Q: The target is a bacterial SRPBCC domain-containing protein: MLEIAHRIGIKAPVAQVYQALATPEGVAGWWTEETDGDRHPGGILQLRFTANGEDRGAMQMKLRELQPSSLVLWEVLARPPEWTGTHIRFALHQEGEYSIVLFTHDGWGERAEFIRHCNTKWAMFLMSLKSLLETGSGQPSPRDIKIDEWN

The starting design is a 90-residue minibinder: QDEIDELAEEFAEELAADLNPDFGPDAEWFARTLKNLLKRGGDGDIDEDDIRRAKRFISFVAGENDEAAEKFEKFLEKVAEAKKKKKEKQ

Here is the predicted structure of the unmutated complex.
């Protein structure tokens, strides 16, 4: 089974890193501005990606596990087809001044070039998360860097 | 310029102090980050994008908080008054 895995350190309180991952307002600051939904276990985040005025479709994430300051686990319920049924996990712990995020995205059903694209985009969005928490401003969609025809 | 920066600093510190009810968010981190966000316009100017980003950041930290929203609106009124004085001086 293929997985995408990253490690990043963020100079911000771990509780606030958790909030950035566990709430619609937080996610809107680093991943996509059009984020809405719930903030409780079992709830749904709804996300839309827009580029150049074009709607790229809506995603739905189930908030499978929310452990304050420790773990955020999403299950992808819808969109894109390659992501459906996959899991996105953010595990958090403190190392000195850094809140460490251990990121995984796994459960991929195919070995498409698309996974390589997502690997790069995840690294970029994790840097966006770091920027949000260290400076107050991230680079969520539609302000994210476009890397190829897939966005 | 300097007046708007001072308003942003005072607002960020005041709000951070109000939002630290237990051993909650690092008040120093919140105040510093919010202050920097409100000064992004260069020369102390705050534009519509700065306001939108600041509202989102406050909501992210405080959730749905009527007191924080009211304090932010009062801050924006003070900024508007300071901008009016700056314009009249020029």
């Amino acid at each position: 089974m293929l997985e995408i895995a990253h490690r990043i350190g963020i100079k911000a309180p771990v509780a606030q890193v958790y909030q950035a991952l566990a709430t619609p307002e937080g996610v809107a600051g680093w991943w996509t501005e059009e984020t809405d939904g719930d903030r409780h276990p079992g709830g749904i985040l709804q996300l839309r990606f827009t580029a150049n005025g074009e709607d790229r479709g809506a995603m739905q994430m189930k908030l499978r596990e929310l452990q304050p300051s420790s773990l955020v686990l999403w299950e992808v319920l819808a969109r894109p087809p390659e992501w459906t049924g996959t899991h996105i996990r953010f595990a958090l712990h403190q190392e000195g001044e850094y809140s460490i995020v251990l990121f995984t995205h796994d459960g991929w059903g195919e070995r498409a070039e698309f996974i390589r694209h997502c690997n790069t985009k995840w690294a970029m969005f994790l840097m966006s998360l770091k920027s949000l928490l260290e400076t107050g401003s991230g680079q969520p969609s539609p302000r994210d860097i476009k890397i190829d025809e897939w966005n | 310029q300097d007046e708007i920066d001072e308003l942003a600093e005072e607002f960020a510190e005041e709000l951070a102090a109000d939002l630290n009810p237990d051993f909650g968010p690092d008040a120093e981190w919140f105040a510093r980050t919010l202050k920097n966000l409100l000064k992004r316009g260069g020369d102390g100017d705050i534009d519509e994008d700065d306001i939108r980003r600041a509202k989102r950041f406050i909501s992210f930290v405080a959730g749905e908080n009527d007191e924080a929203a009211e304090k932010f609106e009062k801050f924006l009124e003070k900024v508007a008054e300071a901008k009016k004085k700056k314009k009249e001086k020029q």

How does it sit on the target?

A: It uses its second and third helices. On helix 2, Asp26 rests against target Pro13, while Trp29 lies against target Ala12, Pro13, Gln16 and Leu133 and hydrogen-bonds to that leucine's backbone. Binder Thr33 and Leu37 meet target Thr135 and Gly136, respectively. On helix 3, Arg56 meets target Ala28, Phe57 meets target Gly136, and Phe60 covers target Gln19, Ala20, Gly26 and Leu133. All structures and mutation effects here are computed predictions, not measurements.

Q: How does Arg32Lys + Leu37Ala + Phe60Lys affect binding? Binder Arg32 has no stable contact, whereas Leu37 touches target Gly136 and Phe60 the patch around target Ala20.

A: Unfavourably: predicted binding suffers, and no reliable placement emerges. Shortening one hydrophobic contact and putting a charge into another may both contribute.

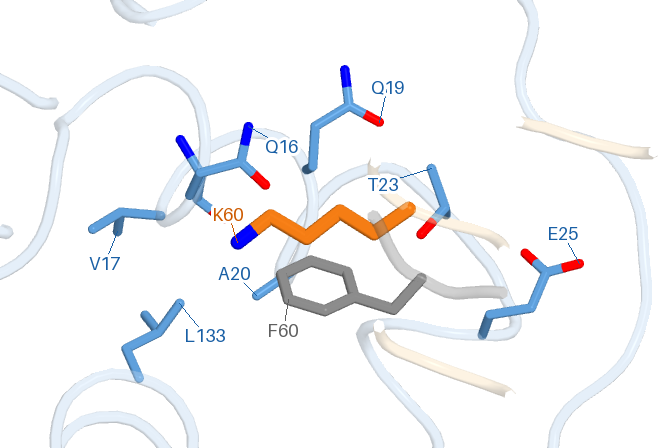
Phe60Lys, overlaid on the earlier pose, with the old side chain gray, the new one orange, and target residues including Gln19, Ala20 and Leu133 blue. Here and below, any dashes link polar atoms that lie close in one sampled model; the description keeps to bonds found in a majority of the models.

Q: Does Glu6Ala + Thr33Asn help, hurt or do neither? Binder Glu6, on helix 1, has no regular partner, and Thr33 meets target Thr135.

A: It hurts predicted binding. The binder's position becomes uncertain, so contacts cannot show which mutation is responsible.

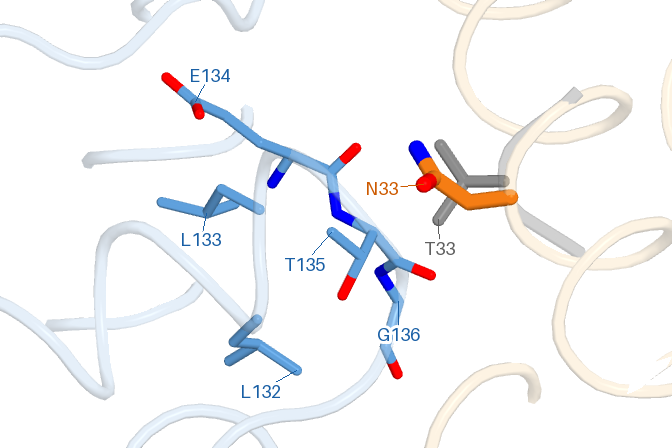
Thr33Asn beside target Leu133, Thr135 and Gly136.

Q: Would you keep or drop Pro25Lys + Asp26Lys + Leu37Glu? Binder Pro25 makes no lasting contact, while Asp26 and Leu37 meet target Pro13 and Gly136.

A: Drop it; binding is expected to suffer, and the design finds no convincing fit. All three mutations alter charge along helix 2, and their effects cannot be separated.

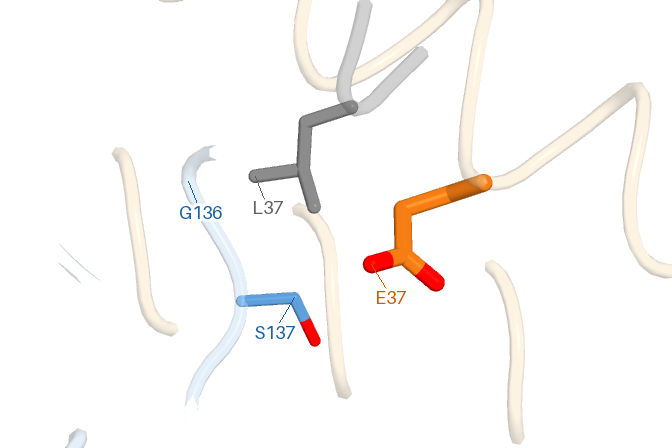
Leu37Glu, overlaid on the earlier pose, near target Gly136 and Ser137.

Q: Which way does Pro25Leu + Arg53Asn + Phe60Lys move binding? Besides the proline, it replaces binder Arg53, which grazes target Ser137, and the ring over target Ala20.

A: Downward, in the prediction, with no dependable pose. Both designs containing Lys60 lose, suggesting that this largely nonpolar patch dislikes a charge.

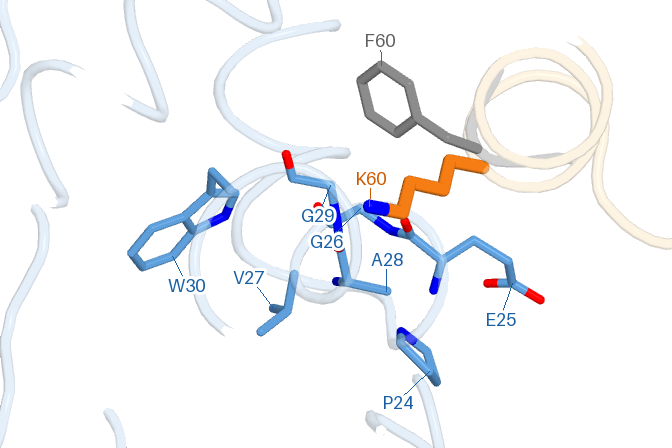
Phe60Lys, overlaid on the earlier pose, with target Glu25, Gly26 and Ala28.

Q: Tighter or looser after Pro25Glu + Phe60Leu? Again the binder's uninvolved proline changes, along with the ring spanning target Gln19, Ala20, Gly26 and Leu133.

A: Tighter, as modelled, and this becomes the running best. Binder Leu60 keeps only target Gln19 and Ala20, and binder Glu25 has no stable partner. Leucine may fit the patch more comfortably while staying hydrophobic, though neither mutation appears alone.

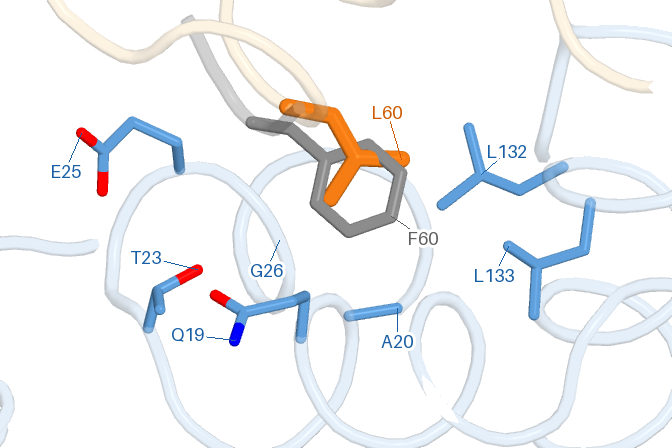
Phe60Leu with target Gln19, Ala20, Gly26 and Leu133.

Q: Is Asp26Asn + Glu28Ala + Phe30Leu an upgrade? Binder Asp26 now touches target Pro13 and hydrogen-bonds to target Gln16; the other two lack regular contacts.

A: No, a predicted downgrade. Asn26 only brushes those partners, although binder Glu25 gains target Pro13. The lost hydrogen bond is a plausible cost.

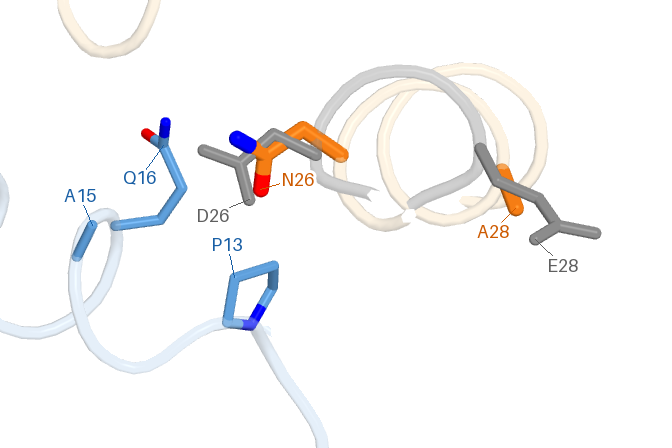
Asp26Asn + Glu28Ala with target Pro13, Ala15 and Gln16.

Q: What is the effect of Arg56His + Gly63Lys? Binder Arg56 skims target Ala28, Gly29 and Glu33, and loop residue Gly63 has no consistent partner.

A: Strongly unfavourable for predicted binding, leaving no trustworthy placement. Histidine lacks arginine's reach, and replacing glycine may strain the loop; either could matter.

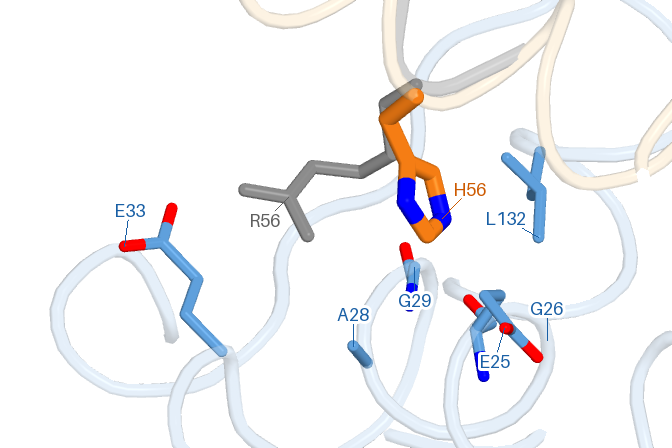
Arg56His with target Ala28, Gly29 and Glu33.

Q: How do you rate Thr33Asn + Ala54Met + Glu64Gln? Binder Thr33 rests on target Thr135, while Ala54 on helix 3 and Glu64 in the following loop hold no contact.

A: It helps predicted binding and becomes the running best. Asn33 lies against target Thr135 and Gly136 and hydrogen-bonds to their backbone and that of Leu133. Met54 and Gln64 stay unengaged. An amide plausibly suits this exposed backbone, but Thr33Asn also appears in an earlier losing design, so context seems to matter.

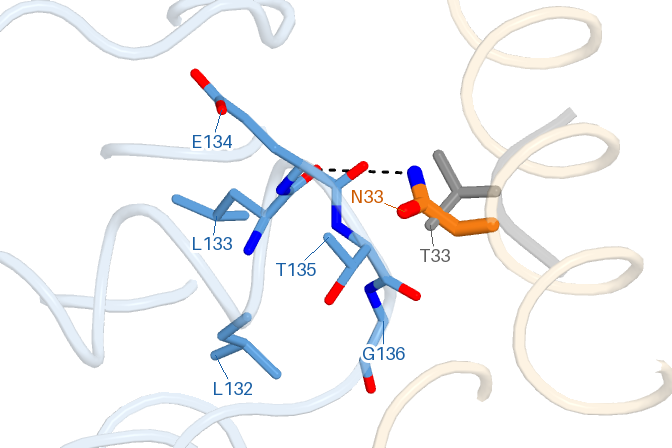
Thr33Asn alongside the target stretch from Leu132 to Gly136.

Q: Keep or drop Asp26Glu + Arg53Lys? Binder Asp26 holds target Pro13 and Gln16. Binder Arg53 now hydrogen-bonds to target Ser137, close to the like charge of target Arg143.

A: Drop it; computed binding suffers greatly. Both mutations preserve charge, yet no reliable pose remains to explain the loss.

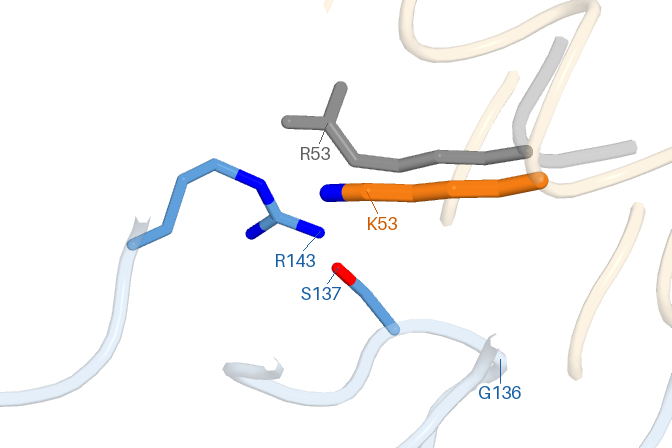
Arg53Lys, overlaid on the earlier pose, near target Gly136, Ser137 and Arg143.

Q: Where does Asn36Glu + Gln64Asp take binding? Binder Asn36 grazes target Glu134 and Thr135, and Gln64 has no settled partner.

A: Sharply downward, by prediction. Glu36 holds no contact, and Asp64 brushes target Glu25. Binder Asn33 loses its hold on target Leu133 and Thr135, despite some new packing elsewhere. Repulsion between the added acids and the target's glutamates may be responsible.

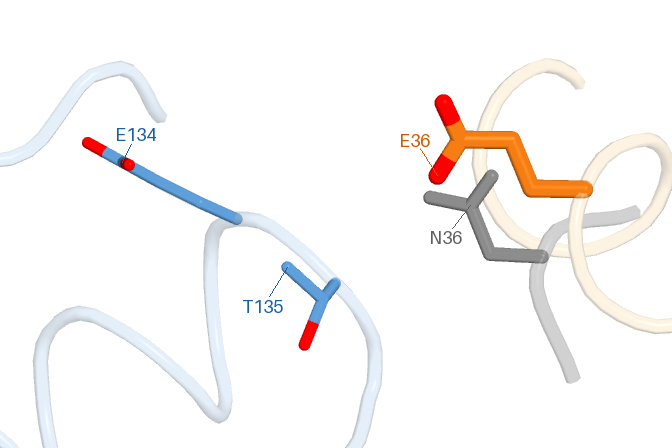
Asn36Glu with target Glu134 and Thr135.

Q: Tighter or looser with Asp26Glu + Arg53Lys + Phe57Asn? The first two positions contact target Pro13, Gln16 and Ser137, and binder Phe57 lies on target Gly136.

A: Much tighter in the prediction, making this the running best. Asn57 hydrogen-bonds to the backbone of target Gly136, Lys53 bonds to target Ser137, and Glu26 lies against target Pro13 and Gln16. Binder Arg56 gains a bond to the backbone of target Glu25, and the Leu60 backbone one to target Gln16, while Asn33 gives up its bonds to target Thr135 and Gly136.

Only Phe57Asn separates this from the losing Asp26Glu + Arg53Lys design, so it makes the difference in this background. The target loop probably prefers a small polar partner here to a bulky ring.

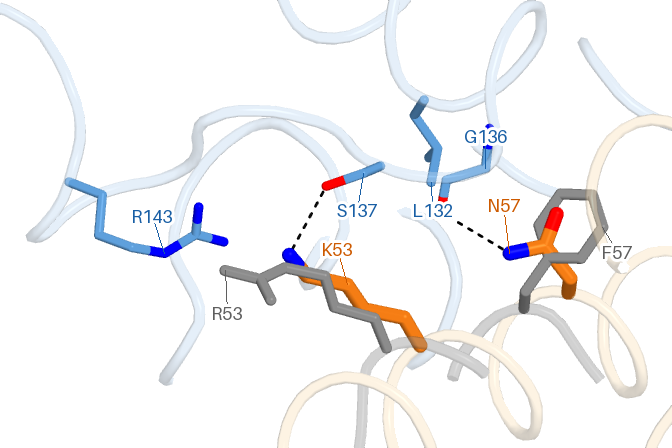
Arg53Lys + Phe57Asn with target Gly136, Ser137 and Arg143.

Q: Would Glu25Ser + Arg40Glu + Leu60Ala be an upgrade? Binder Glu25 now meets target Pro13, Arg40 skims target Ser137, and Leu60 covers target Gln19 and Ala20.

A: No, a large predicted downgrade, without a credible placement. Alanine may be too small for the patch Leu60 fills, though the other mutations could contribute.

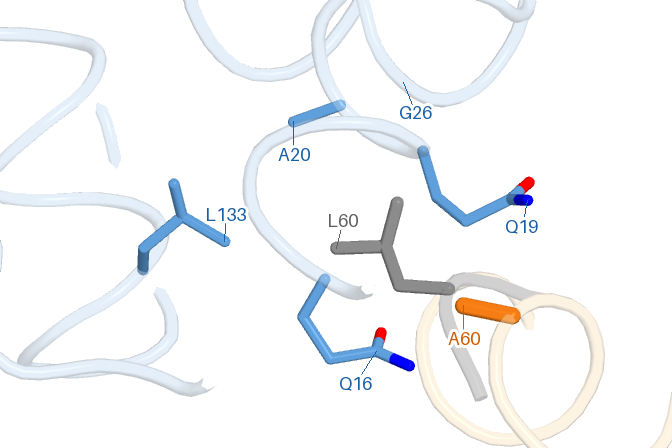
Leu60Ala with target Gln16, Gln19 and Ala20.

Q: How would you characterise Glu25Asp + Glu26Arg + Gln64Asn? Both binder glutamates touch target Pro13, with Glu26 also on target Gln16. Binder Gln64 now hydrogen-bonds to target Glu25 and rests against target Arg39.

A: Very unfavourable for modelled binding. Asp25, Arg26 and Asn64 merely graze target Pro13, Gln16 and Arg39, respectively, and binder Leu37 and Leu60 lose packing. The shorter side chains at 25 and 64 may lack the necessary reach.

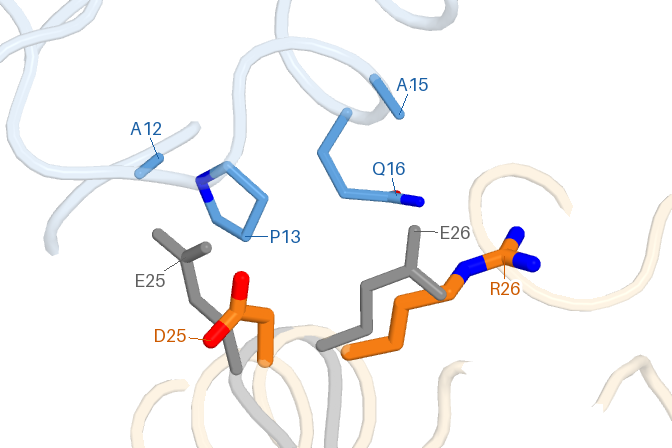
Glu25Asp + Glu26Arg with target Pro13 and Gln16.

Q: Does Leu7Ala + Arg52Lys + Glu81Lys help or hurt? Binder Leu7 and Glu81, on helices 1 and 4, have no regular target partners, and Arg52 brushes target Glu33.

A: It hurts predicted binding badly. Lys52 still brushes target Glu33, and binder Arg40 even gains a bond to target Ser137, so the contacts do not explain it.

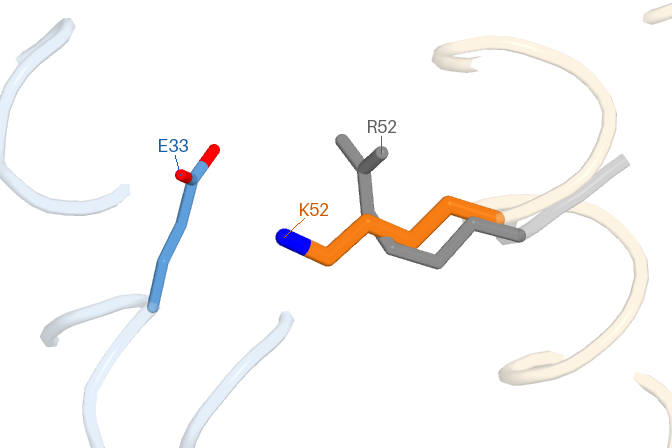
Arg52Lys beside target Glu33.

Q: Would you keep Trp29Ser + Arg40Asn + Gln64Asn? Binder Trp29 spans target Ala12, Pro13, Gln16 and the Leu133 backbone; Arg40 skims target Ser137; Gln64 holds target Glu25 and Arg39.

A: Drop it; expected binding falls steeply, and the pose is unresolved. Serine cannot replace tryptophan's broad surface, a likely cause but not an isolated one.

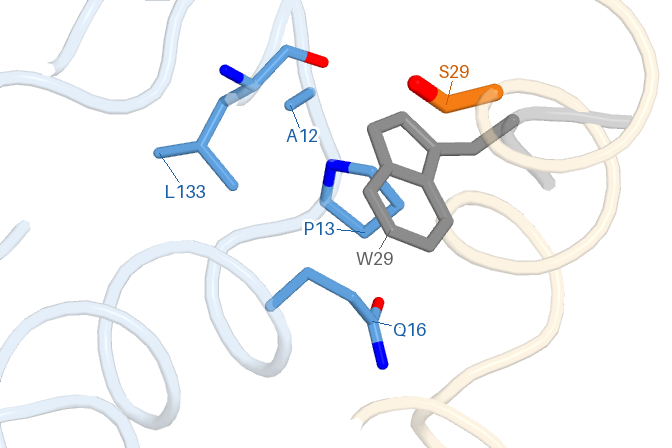
Trp29Ser, overlaid on the earlier pose, with target Ala12, Pro13, Gln16 and Leu133.

Q: In what direction does Glu25His + Trp29Ser + Leu60Met move binding? Binder Glu25 and Trp29 share target Pro13, and Leu60 sits on target Gln19 and Ala20.

A: Far downward, as computed, with no secure placement. Losing tryptophan is again a suspect, so this says little about methionine itself.

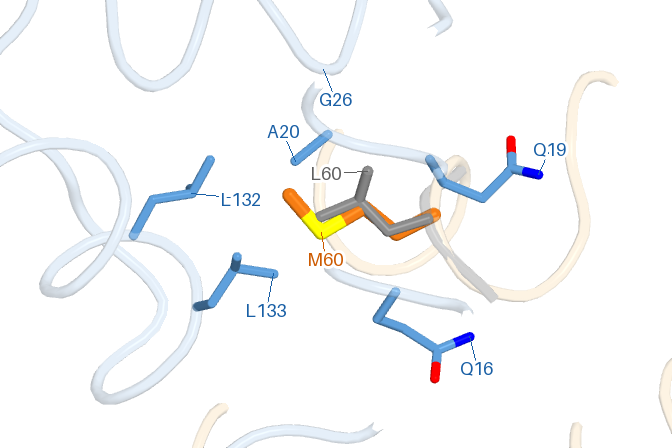
Leu60Met, overlaid on the earlier pose, with target Gln16, Gln19 and Ala20.

Q: Tighter or looser after Glu25Arg + Glu26Asp, replacing the binder glutamates beside target Pro13 and Gln16?

A: Looser, by prediction. Arg25 has no lasting contact, Asp26 only skims those residues, and binder Leu37 leaves target Gly136. Glutamates seem to fit this pose better.

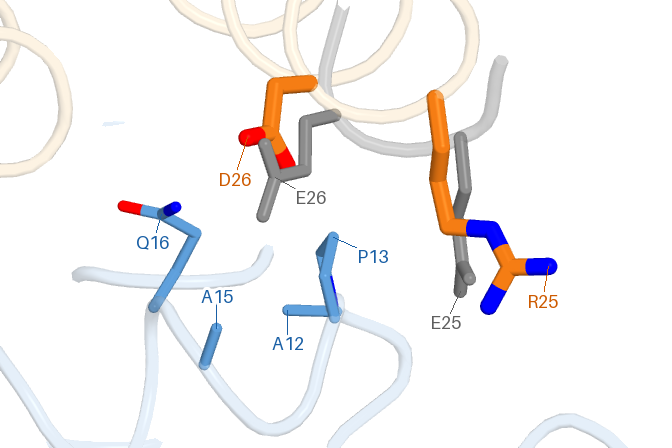
Glu25Arg + Glu26Asp with target Pro13 and Gln16.

Q: Is Glu26Leu + Leu37Ile + Arg52Gln an upgrade? Binder Glu26 meets target Pro13 and Gln16, Leu37 meets target Gly136, and Arg52 grazes target Glu33.

A: No, a predicted downgrade. Leu26 keeps only target Gln16, Ile37 retains target Gly136, and Gln52 is unengaged. Binder Asn33 regains its bond to target Gly136, but binder Glu25 loses target Pro13 and Lys53 its bond to target Ser137, which may outweigh that gain.

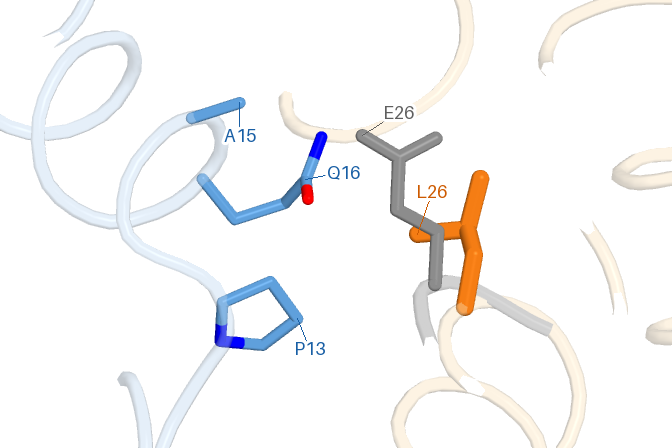
Glu26Leu with target Pro13, Ala15 and Gln16.

Q: Which design is best overall?

A: The one carrying Pro25Glu + Asp26Glu + Thr33Asn + Arg53Lys + Ala54Met + Phe57Asn + Phe60Leu + Glu64Gln. It has a confidently modelled interface and is predicted to bind far better than the start: QDEIDELAEEFAEELAADLNPDFGEEAEWFARNLKNLLKRGGDGDIDEDDIRKMKRNISLVAGQNDEAAEKFEKFLEKVAEAKKKKKEKQ

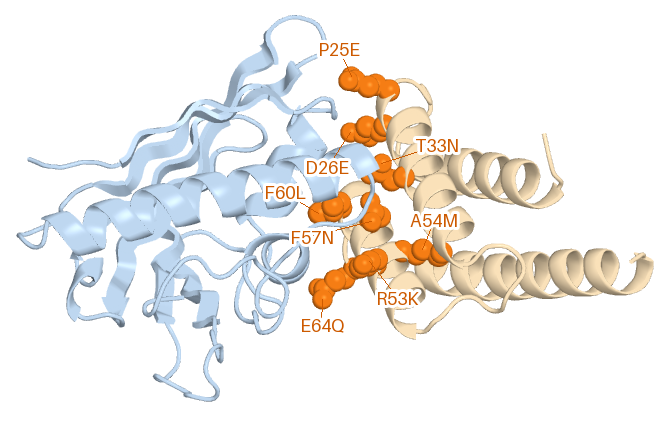
The whole final complex, with the target pale blue, the binder pale orange and side chains that differ from the start as orange spheres.

Q: What does this target want from a binder?

A: The predictions favour hydrophobic anchors combined with polar partners for the target's backbone. The anchors are binder Trp29, by target Pro13, and the medium-sized Leu60, on target Gln19 and Ala20. Small amides at binder 33 and 57 bond to the backbone of target Leu133 and Gly136, with the clearest evidence for Asn57.

Around these, the predictions favour glutamates at binder 25 and 26 by target Pro13, Leu37 on target Gly136, Lys53 at target Ser137, and the long polar Arg56 and Gln64 reaching target Glu25. They disfavour shrinking either anchor, lysine at binder 60, shortening Gln64, and adding acids near target Glu25 and Glu134. Since the mutations come in groups, most of these preferences remain inferences.